A binder at this site on an Hsp20/alpha crystallin family protein had to cover exposed β-strands, where hydrophobic side chains alternate with polar ones, while accommodating several nearby acidic residues. Burying nonpolar surface is generally favorable, but stripping water from a carboxylate is costly unless a polar partner takes its place.

Target sequence: MVGRGDPLGEMEAGMAVDLYREDDHYILHADLPGLDPGSLTLDVDGQLLTLRGHRTLGDFSGAKWLVRDRRRGLIERHILLGDNVKTADISAHYTCGVLNVLLPVDPDRPRRKIPVRYGSG

Starting nanobody (VHH): QVQLVETGGGLVQAGGSLRLSCAASGSISSIKSMGWFRQAPGKEREFVATILLEFGFPYYADSVKGRFTISRDNGKNMVYLQMHSLKPEDTAIYYCAAADRSPLYREEKYDYWGQGTQVTVSS

Computed backbone of the complex, before any changes:
Amino acid sequence: MVGRGDPLGEMEAGMAVDLYREDDHYILHADLPGLDPGSLTLDVDGQLLTLRGHRTLGDFSGAKWLVRDRRRGLIERHILLGDNVKTADISAHYTCGVLNVLLPVDPDRPRRKIPVRYGSG
Amino acid sequence: QVQLVETGGGLVQAGGSLRLSCAASGSISSIKSMGWFRQAPGKEREFVATILLEFGFPYYADSVKGRFTISRDNGKNMVYLQMHSLKPEDTAIYYCAAADRSPLYREEKYDYWGQGTQVTVSS
């Protein structure tokens, strides 16, 4: 279950994400401007989606900071989905500072219930 | 209202390649998915590949993964199906389809259909 925002939203909302369900898939858009190339990772473990990226900013030797609000280092977001996803069919691309992800739902792989066997012995 | 016209069908030997094109005209700004279905003689129409137009996500049936590539032009009015390593079982009428919603593989969710183009793969 994705939690709702809190009063200190700046601490939680380091990565703005839209996630929505259409017919047979989810679409995710994440605002991730200026990420290091190749640092984006997307992991799905069961129904847990994890986004990670890294931002290395420039050399500011000799600068006197007036404002310094851009996040640096590891940027991470976790989202719990409601369905199993066809992980082999996930596709993603990063353009114009936005990560865009297609997450196809697997309607033929329902959640498995483990049968409990009852017997003597 | 949208019209779809397929081109590029023909006869090709097994192992060969063929490229299908689908041109969309009319109110194409409302279309979110374009894709390909195929129907072999005596069989039901089946999904082949789809591309979600806004973000360019391709999606493929398992039977064609690694052999077929779907793509679109920058204007989003042309969709292509590049077919490689063709097999006799790929023989079918290939239909271009489009939808105002974003279906991937569910045929019943596609709103617009072309007339089809024949692809024949000889052994």
């Amino acid at each position: 279950m994705v939690g709702r925002g809190d009063p200190l939203g700046e601490m939680e909302a380091g990565m703005a994400v839209d996630l929505y369900r259409e017919d047979d898939h989810y679409i995710l858009h994440a605002d991730l401007p200026g990420l290091d190339p190749g640092s984006l990772t997307l992991d799905v473990d069961g129904q847990l989606l994890t986004l990670r990226g890294h931002r290395t900013l420039g050399d500011f030797s000799g600068a006197k900071w007036l404002v310094r609000d851009r996040r640096r280092g590891l940027i991470e977001r976790h989202i719990l989905l409601g369905d199993n996803v066809k992980t082999a069919d996930i596709s993603a691309h990063y353009t114009c500072g936005v990560l865009n992800v297609l997450l196809p739902v697997d309607p033929d792989r329902p959640r498995r219930k483990i049968p409990v066997r009852y017997g003597s012995g | 209202q949208v019209q779809l016209v397929e081109t590029g069908g023909g006869l090709v030997q097994a192992g060969g390649s063929l490229r299908l094109s689908c041109a969309a005209s009319g109110s194409i700004s409302s279309i979110k998915s374009m894709g390909w279905f195929r129907q072999a003689p005596g069989k039901e129409r089946e999904f082949v590949a789809t591309i979600l137009l806004e973000f360019g996500f391709p999606y493929y049936a398992d039977s064609v993964k690694g052999r077929f590539t779907i793509s679109r032009d920058n204007g989003k009015n042309m969709v292509y199906l590049q077919m490689h390593s063709l097999k006799p079982e790929d023989t079918a009428i290939y239909y271009c389809a489009a939808a105002d919603r974003s279906p991937l593989y569910r045929e019943e969710k596609y709103d617009y259909w072309g007339q089809g183009t024949q692809v024949t793969v000889s052994s």

Structures and outcomes were computed rather than measured, with each effect judged from a predicted interface. Numbering runs sequentially along each chain and follows no antibody scheme.

At the start, the binder's CDR2 lay across the strands through L52, F55, F57 and Y59, while CDR3 met the acidic stretch of target E22, D23 and D24. Binder framework residues D62 and K65 sat near target D89. Each design was compared with the parent sequence, meaning the best one up to that point.

## Design 1: positions 103 and 104

With P103->K/L104->K in CDR3, predicted affinity was much lower. Binder P103 had only grazed target D23 and D24, whereas L104 had rested against target D24, H25, L102 and P104. The variant could not be placed reliably. Lysines might seem suited to an acidic loop, but losing leucine's packing, proline's rigidity or both probably outweighed any attraction.

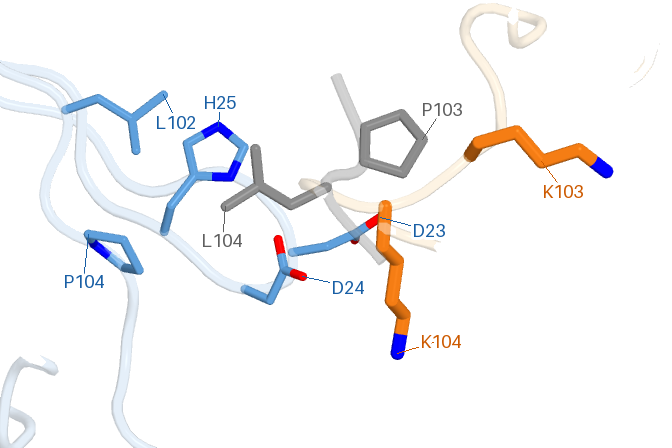
P103->K/L104->K beside target D23, D24, H25, L102 and P104, with old side chains gray, new ones orange and target residues blue. Each close-up shows one of several predicted models, with close polar atoms joined by dashes; the text follows the consensus of the predictions, so the two can differ.

## Design 2: positions 57 and 101

F57->N/R101->Y was predicted to destabilize the complex. In CDR2, F57 had covered target I27, S91, H93, N100, V101 and L102, and in CDR3, R101 had formed a salt bridge with target D23. No dependable binding mode emerged. Either the lost hydrophobic cover or the lost charge could have been responsible.

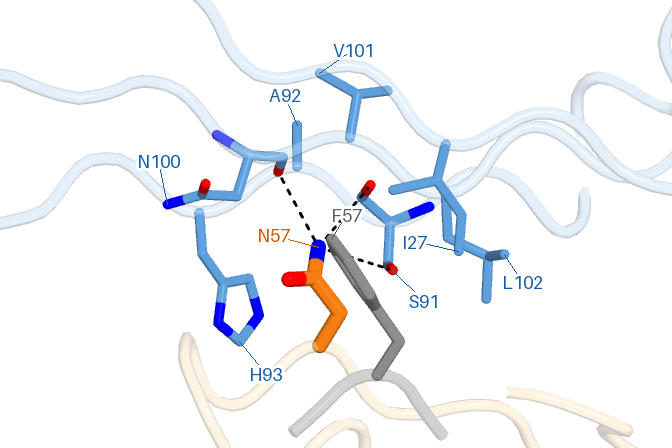
F57->N with target I27, S91, A92, H93, N100, V101 and L102.

## Design 3: positions 105 and 106

Y105->S/R106->N in CDR3 gave higher predicted affinity, and both mutations entered the parent sequence. Serine kept the backbone hydrogen bond to target D24 but gave up tyrosine's packing against target D24 and P107. Asparagine hydrogen-bonded to target D23, which arginine had only brushed. Short polar side chains may have fitted this loop better, though neither mutation was tested alone.

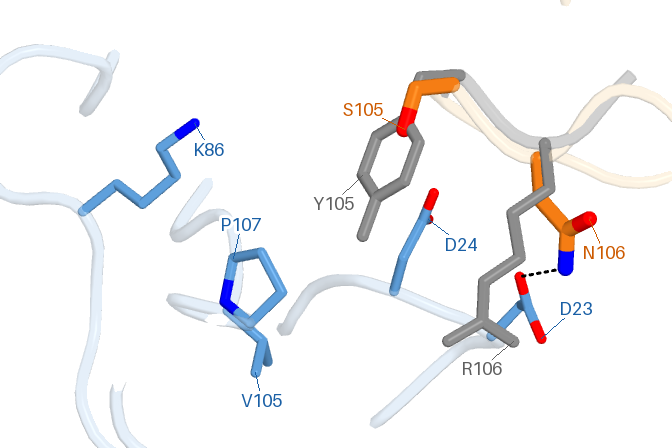
Y105->S/R106->N near target D23, D24, K86, V105 and P107.

## Design 4: positions 55 and 59

The CDR2 pair F55->Q/Y59->E was predicted to destabilize the complex greatly. Binder F55 had lain against target H29 and N100, while Y59 had hydrogen-bonded to target K86 and contacted target D89 and P104. The variant's placement was uncertain. Removing both rings and bringing a carboxylate toward target D89 were plausible costs.

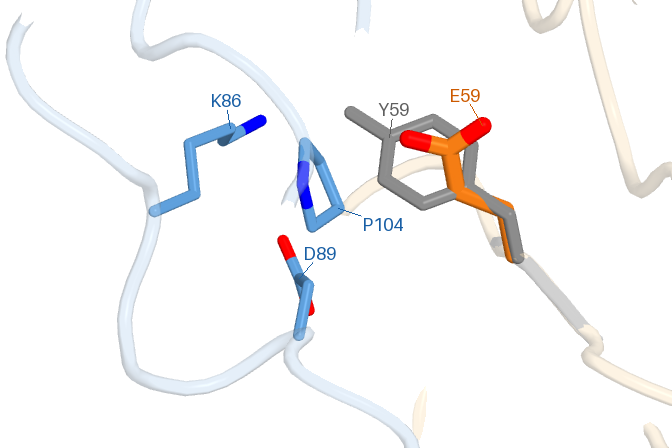
Y59->E laid onto the earlier design's pose, with target K86, D89 and P104.

## Design 5: position 57

F57->L was predicted to stabilize the complex and was carried forward. Leucine still touched target A92, N100, V101 and L102, but no longer S91 or H93. Binder F55 regained a backbone hydrogen bond to target H93, and binder P58 settled against target S91, although binder L104 and S105 lost their backbone bonds to target D24. The smaller hydrophobe may have let CDR2 sit closer to the strand.

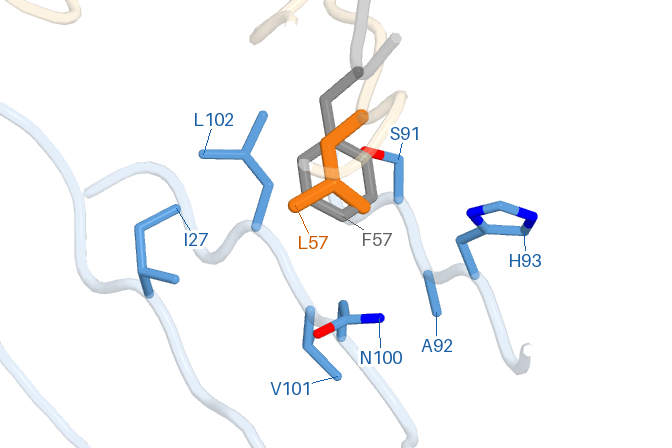
F57->L among target I27, S91, A92, H93, N100, V101 and L102.

## Design 6: position 59

After Y59->R, predicted affinity was far lower. Arginine abandoned tyrosine's contacts with target D89 and P104 for a salt bridge to target D24, a hydrogen bond to H25 and packing against L102. Meanwhile, binder L104 lost touch with target D24 and P104. The new polar bonds apparently could not repay the disrupted packing.

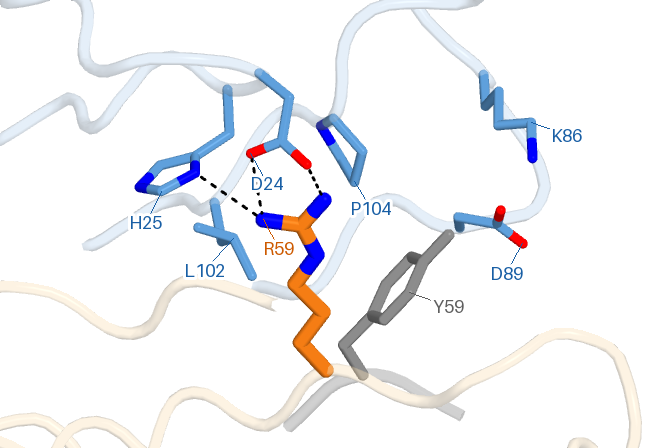
Y59->R with target D24, H25, K86, D89, L102 and P104.

## Design 7: position 59

Y59->S left predicted affinity much lower. Serine scarcely reached target L102 and made neither of tyrosine's contacts with target D89 and P104. Binder L104 again came away from target D24 and P104. Together with the arginine result, this suggested that the tyrosine ring both covered the target and helped seat CDR3.

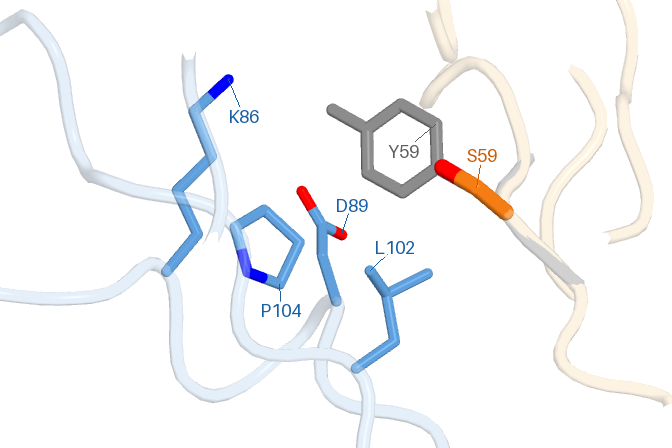
Y59->S beside target K86, D89, L102 and P104.

## Design 8: positions 59 and 104

Y59->H/L104->F was predicted to destabilize the complex severely. Both original binder residues had leaned on target P104, and the variant had no reliable arrangement. A smaller, more polar ring paired with a bulkier hydrophobe may have spoiled their shared fit, but the two effects could not be separated.

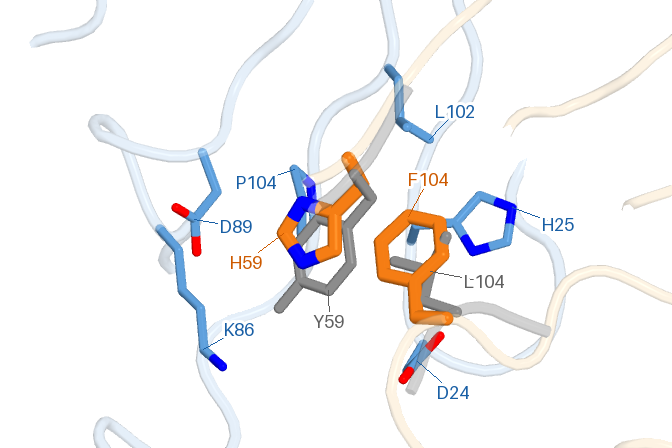
Y59->H/L104->F with target D24, H25, K86, D89, L102 and P104.

## Design 9: positions 57 and 104

For L57->Y/L104->R, predicted affinity was far lower. Binder L57 had covered target A92 and N100 through L102, and binder L104 had also touched target L102. New contacts could not be assigned with confidence. Tyrosine's bulk or arginine's charge may have been a poor match for this partly nonpolar surface.

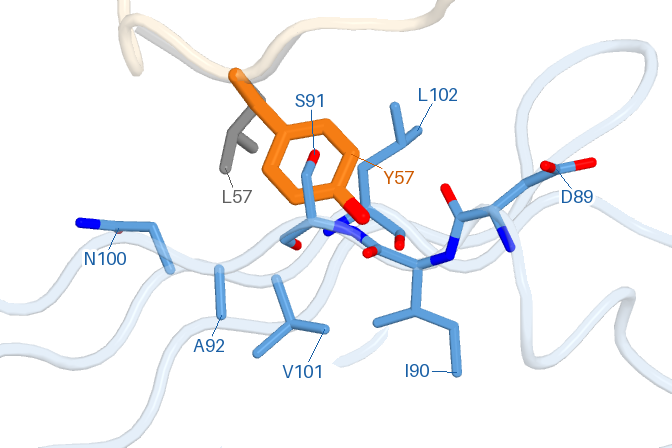
L57->Y laid onto the earlier design's pose, with target D89, I90, S91, A92, N100, V101 and L102.

## Design 10: positions 57 and 101

Combining L57->Y/R101->I was predicted to destabilize the complex strongly. Binder R101 had by then been only at the margin of target D23, whereas L57 had been well seated on the strands. The variant yielded no trustworthy geometry. Tyrosine, shared with the previous design, was the likelier cause, although it was never isolated.

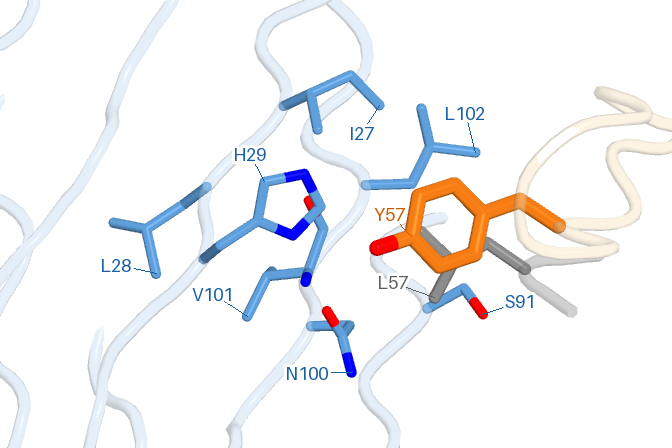
L57->Y near target I27, L28, H29, S91, N100, V101 and L102.

## Design 11: position 58

P58->T in CDR2 left predicted affinity essentially unchanged, so the parent sequence kept proline. Threonine preserved the backbone hydrogen bond to target S91 but lost the packing there, which binder L57 picked up. Binder S102 also gained a backbone bond to target H25. At position 58, the backbone seemed to matter more than the side chain.

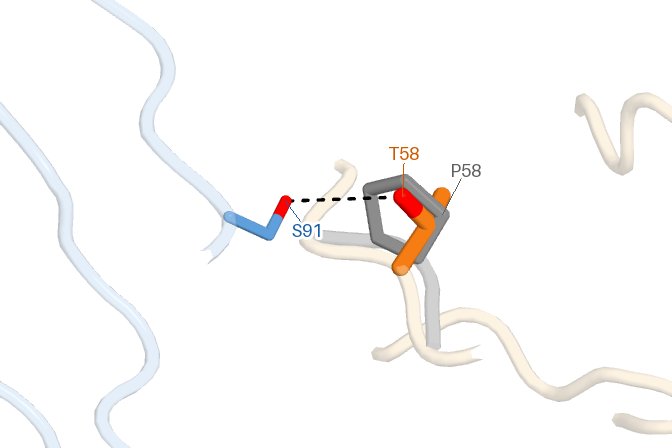
P58->T next to target S91.

## Design 12: position 57

With L57->M, predicted affinity was much lower. Methionine retained target N100, V101 and L102 but lost A92, while binder L52 gained contact with target L102. These modest shifts did not explain so large an effect. A flexible, unbranched chain may have been costlier to hold in place.

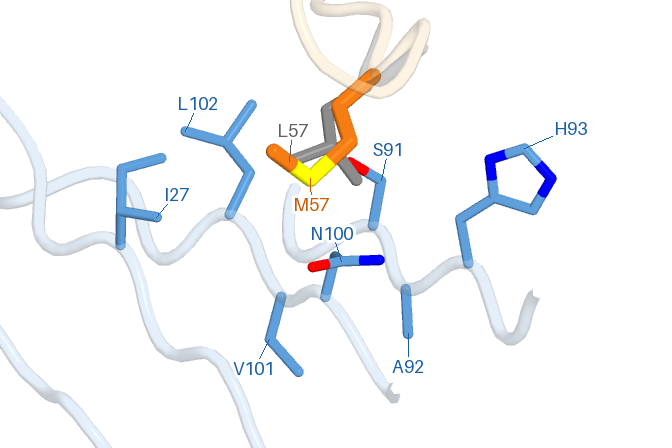
L57->M among target I27, S91, A92, H93, N100, V101 and L102.

## Design 13: position 104

L104->A was predicted to destabilize the complex greatly. Leucine had spanned target D24, H25, L102 and P104, and without it the binder could not be positioned reliably. Alanine was probably too short to cover that surface. This single mutation supported a role for leucine that the paired mutations had only suggested.

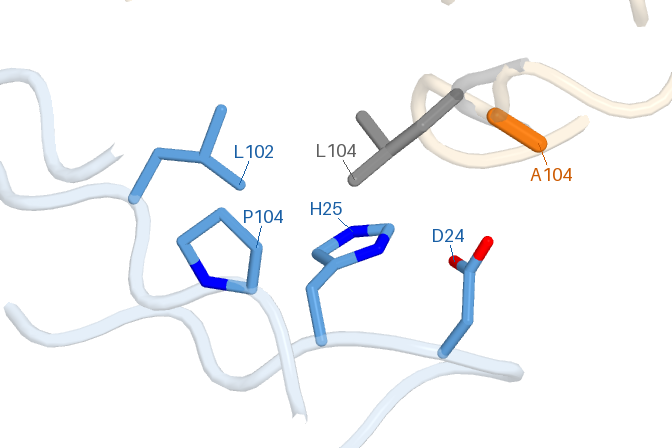
L104->A laid onto the earlier design's pose, with target D24, H25, L102 and P104.

## Design 14: position 102

S102->H in CDR3 brought higher predicted affinity and joined the parent sequence. Like serine, histidine hydrogen-bonded to target E22. Binder F55 gained contact with target I27, and binder L57 with target S91, while binder L104 drew away from target D24 and P104. Histidine's longer reach may have preserved the bond while allowing CDR2 to settle better.

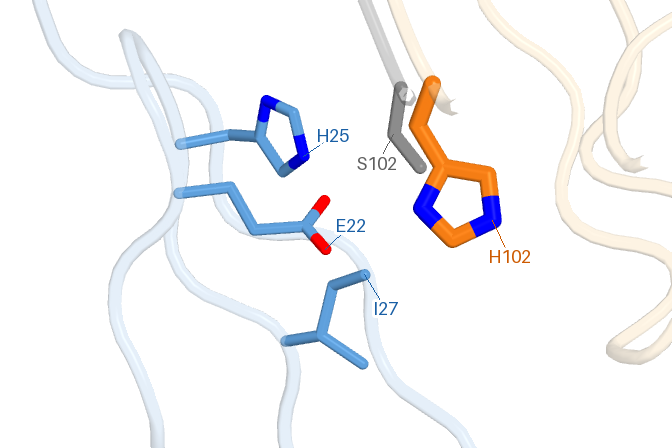
S102->H with target E22, H25 and I27.

## Design 15: position 57

L57->H made predicted affinity far lower. Leucine had nestled against target S91, A92, N100, V101 and L102, and no convincing placement was found for the variant. A polar imidazole probably paid a desolvation cost on this patch without reproducing leucine's fit.

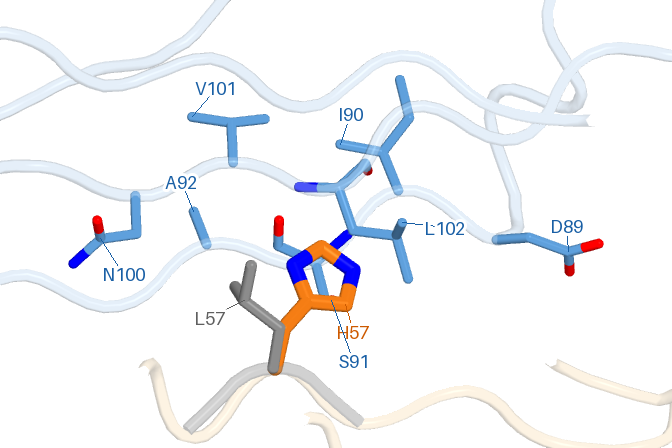
L57->H beside target D89, I90, S91, A92, N100, V101 and L102.

## What the predictions favored

Design 14 was the best overall. It carried F57->L/S102->H/Y105->S/R106->N and had a confidently modelled interface, with much higher predicted affinity than the starting nanobody.

Final sequence: QVQLVETGGGLVQAGGSLRLSCAASGSISSIKSMGWFRQAPGKEREFVATILLEFGLPYYADSVKGRFTISRDNGKNMVYLQMHSLKPEDTAIYYCAAADRHPLSNEEKYDYWGQGTQVTVSS

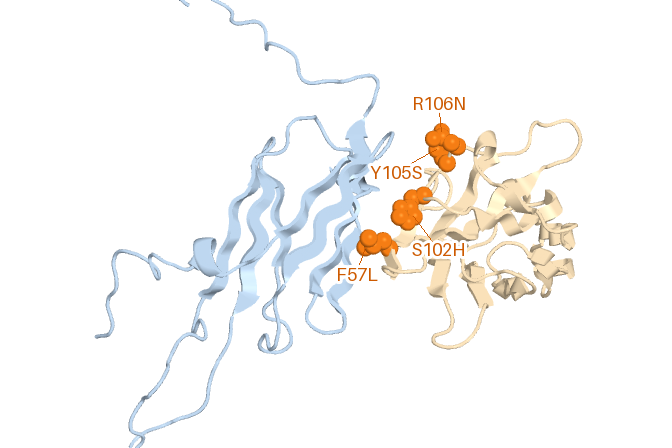
The whole final complex, with the target pale blue, the binder pale orange and side chains that differ from the start as orange spheres.

The predictions favored a cluster of binder residues 57, 59 and 104 around target L102. Position 57 called for a compact, branched hydrophobe: leucine surpassed phenylalanine, and methionine and histidine fell far behind leucine. Tyrosine at 59 and leucine at 104 were preferred in every comparison. Alongside them, binder F55 covered target I27, H29 and N100, though it was never mutated alone, and position 58 supplied a backbone bond to target S91 as either proline or threonine.

Along the acidic stretch, the predictions favored polar binder residues, with histidine at 102 bonding to target E22 and serine and asparagine together at 105 and 106. Salt bridges linked binder K65 to target D89 and binder K109 to target D23, but neither binder residue was varied. The changes to avoid were shrinking 59 or 104 and putting polar or charged side chains into the central cluster, even where a new salt bridge could form.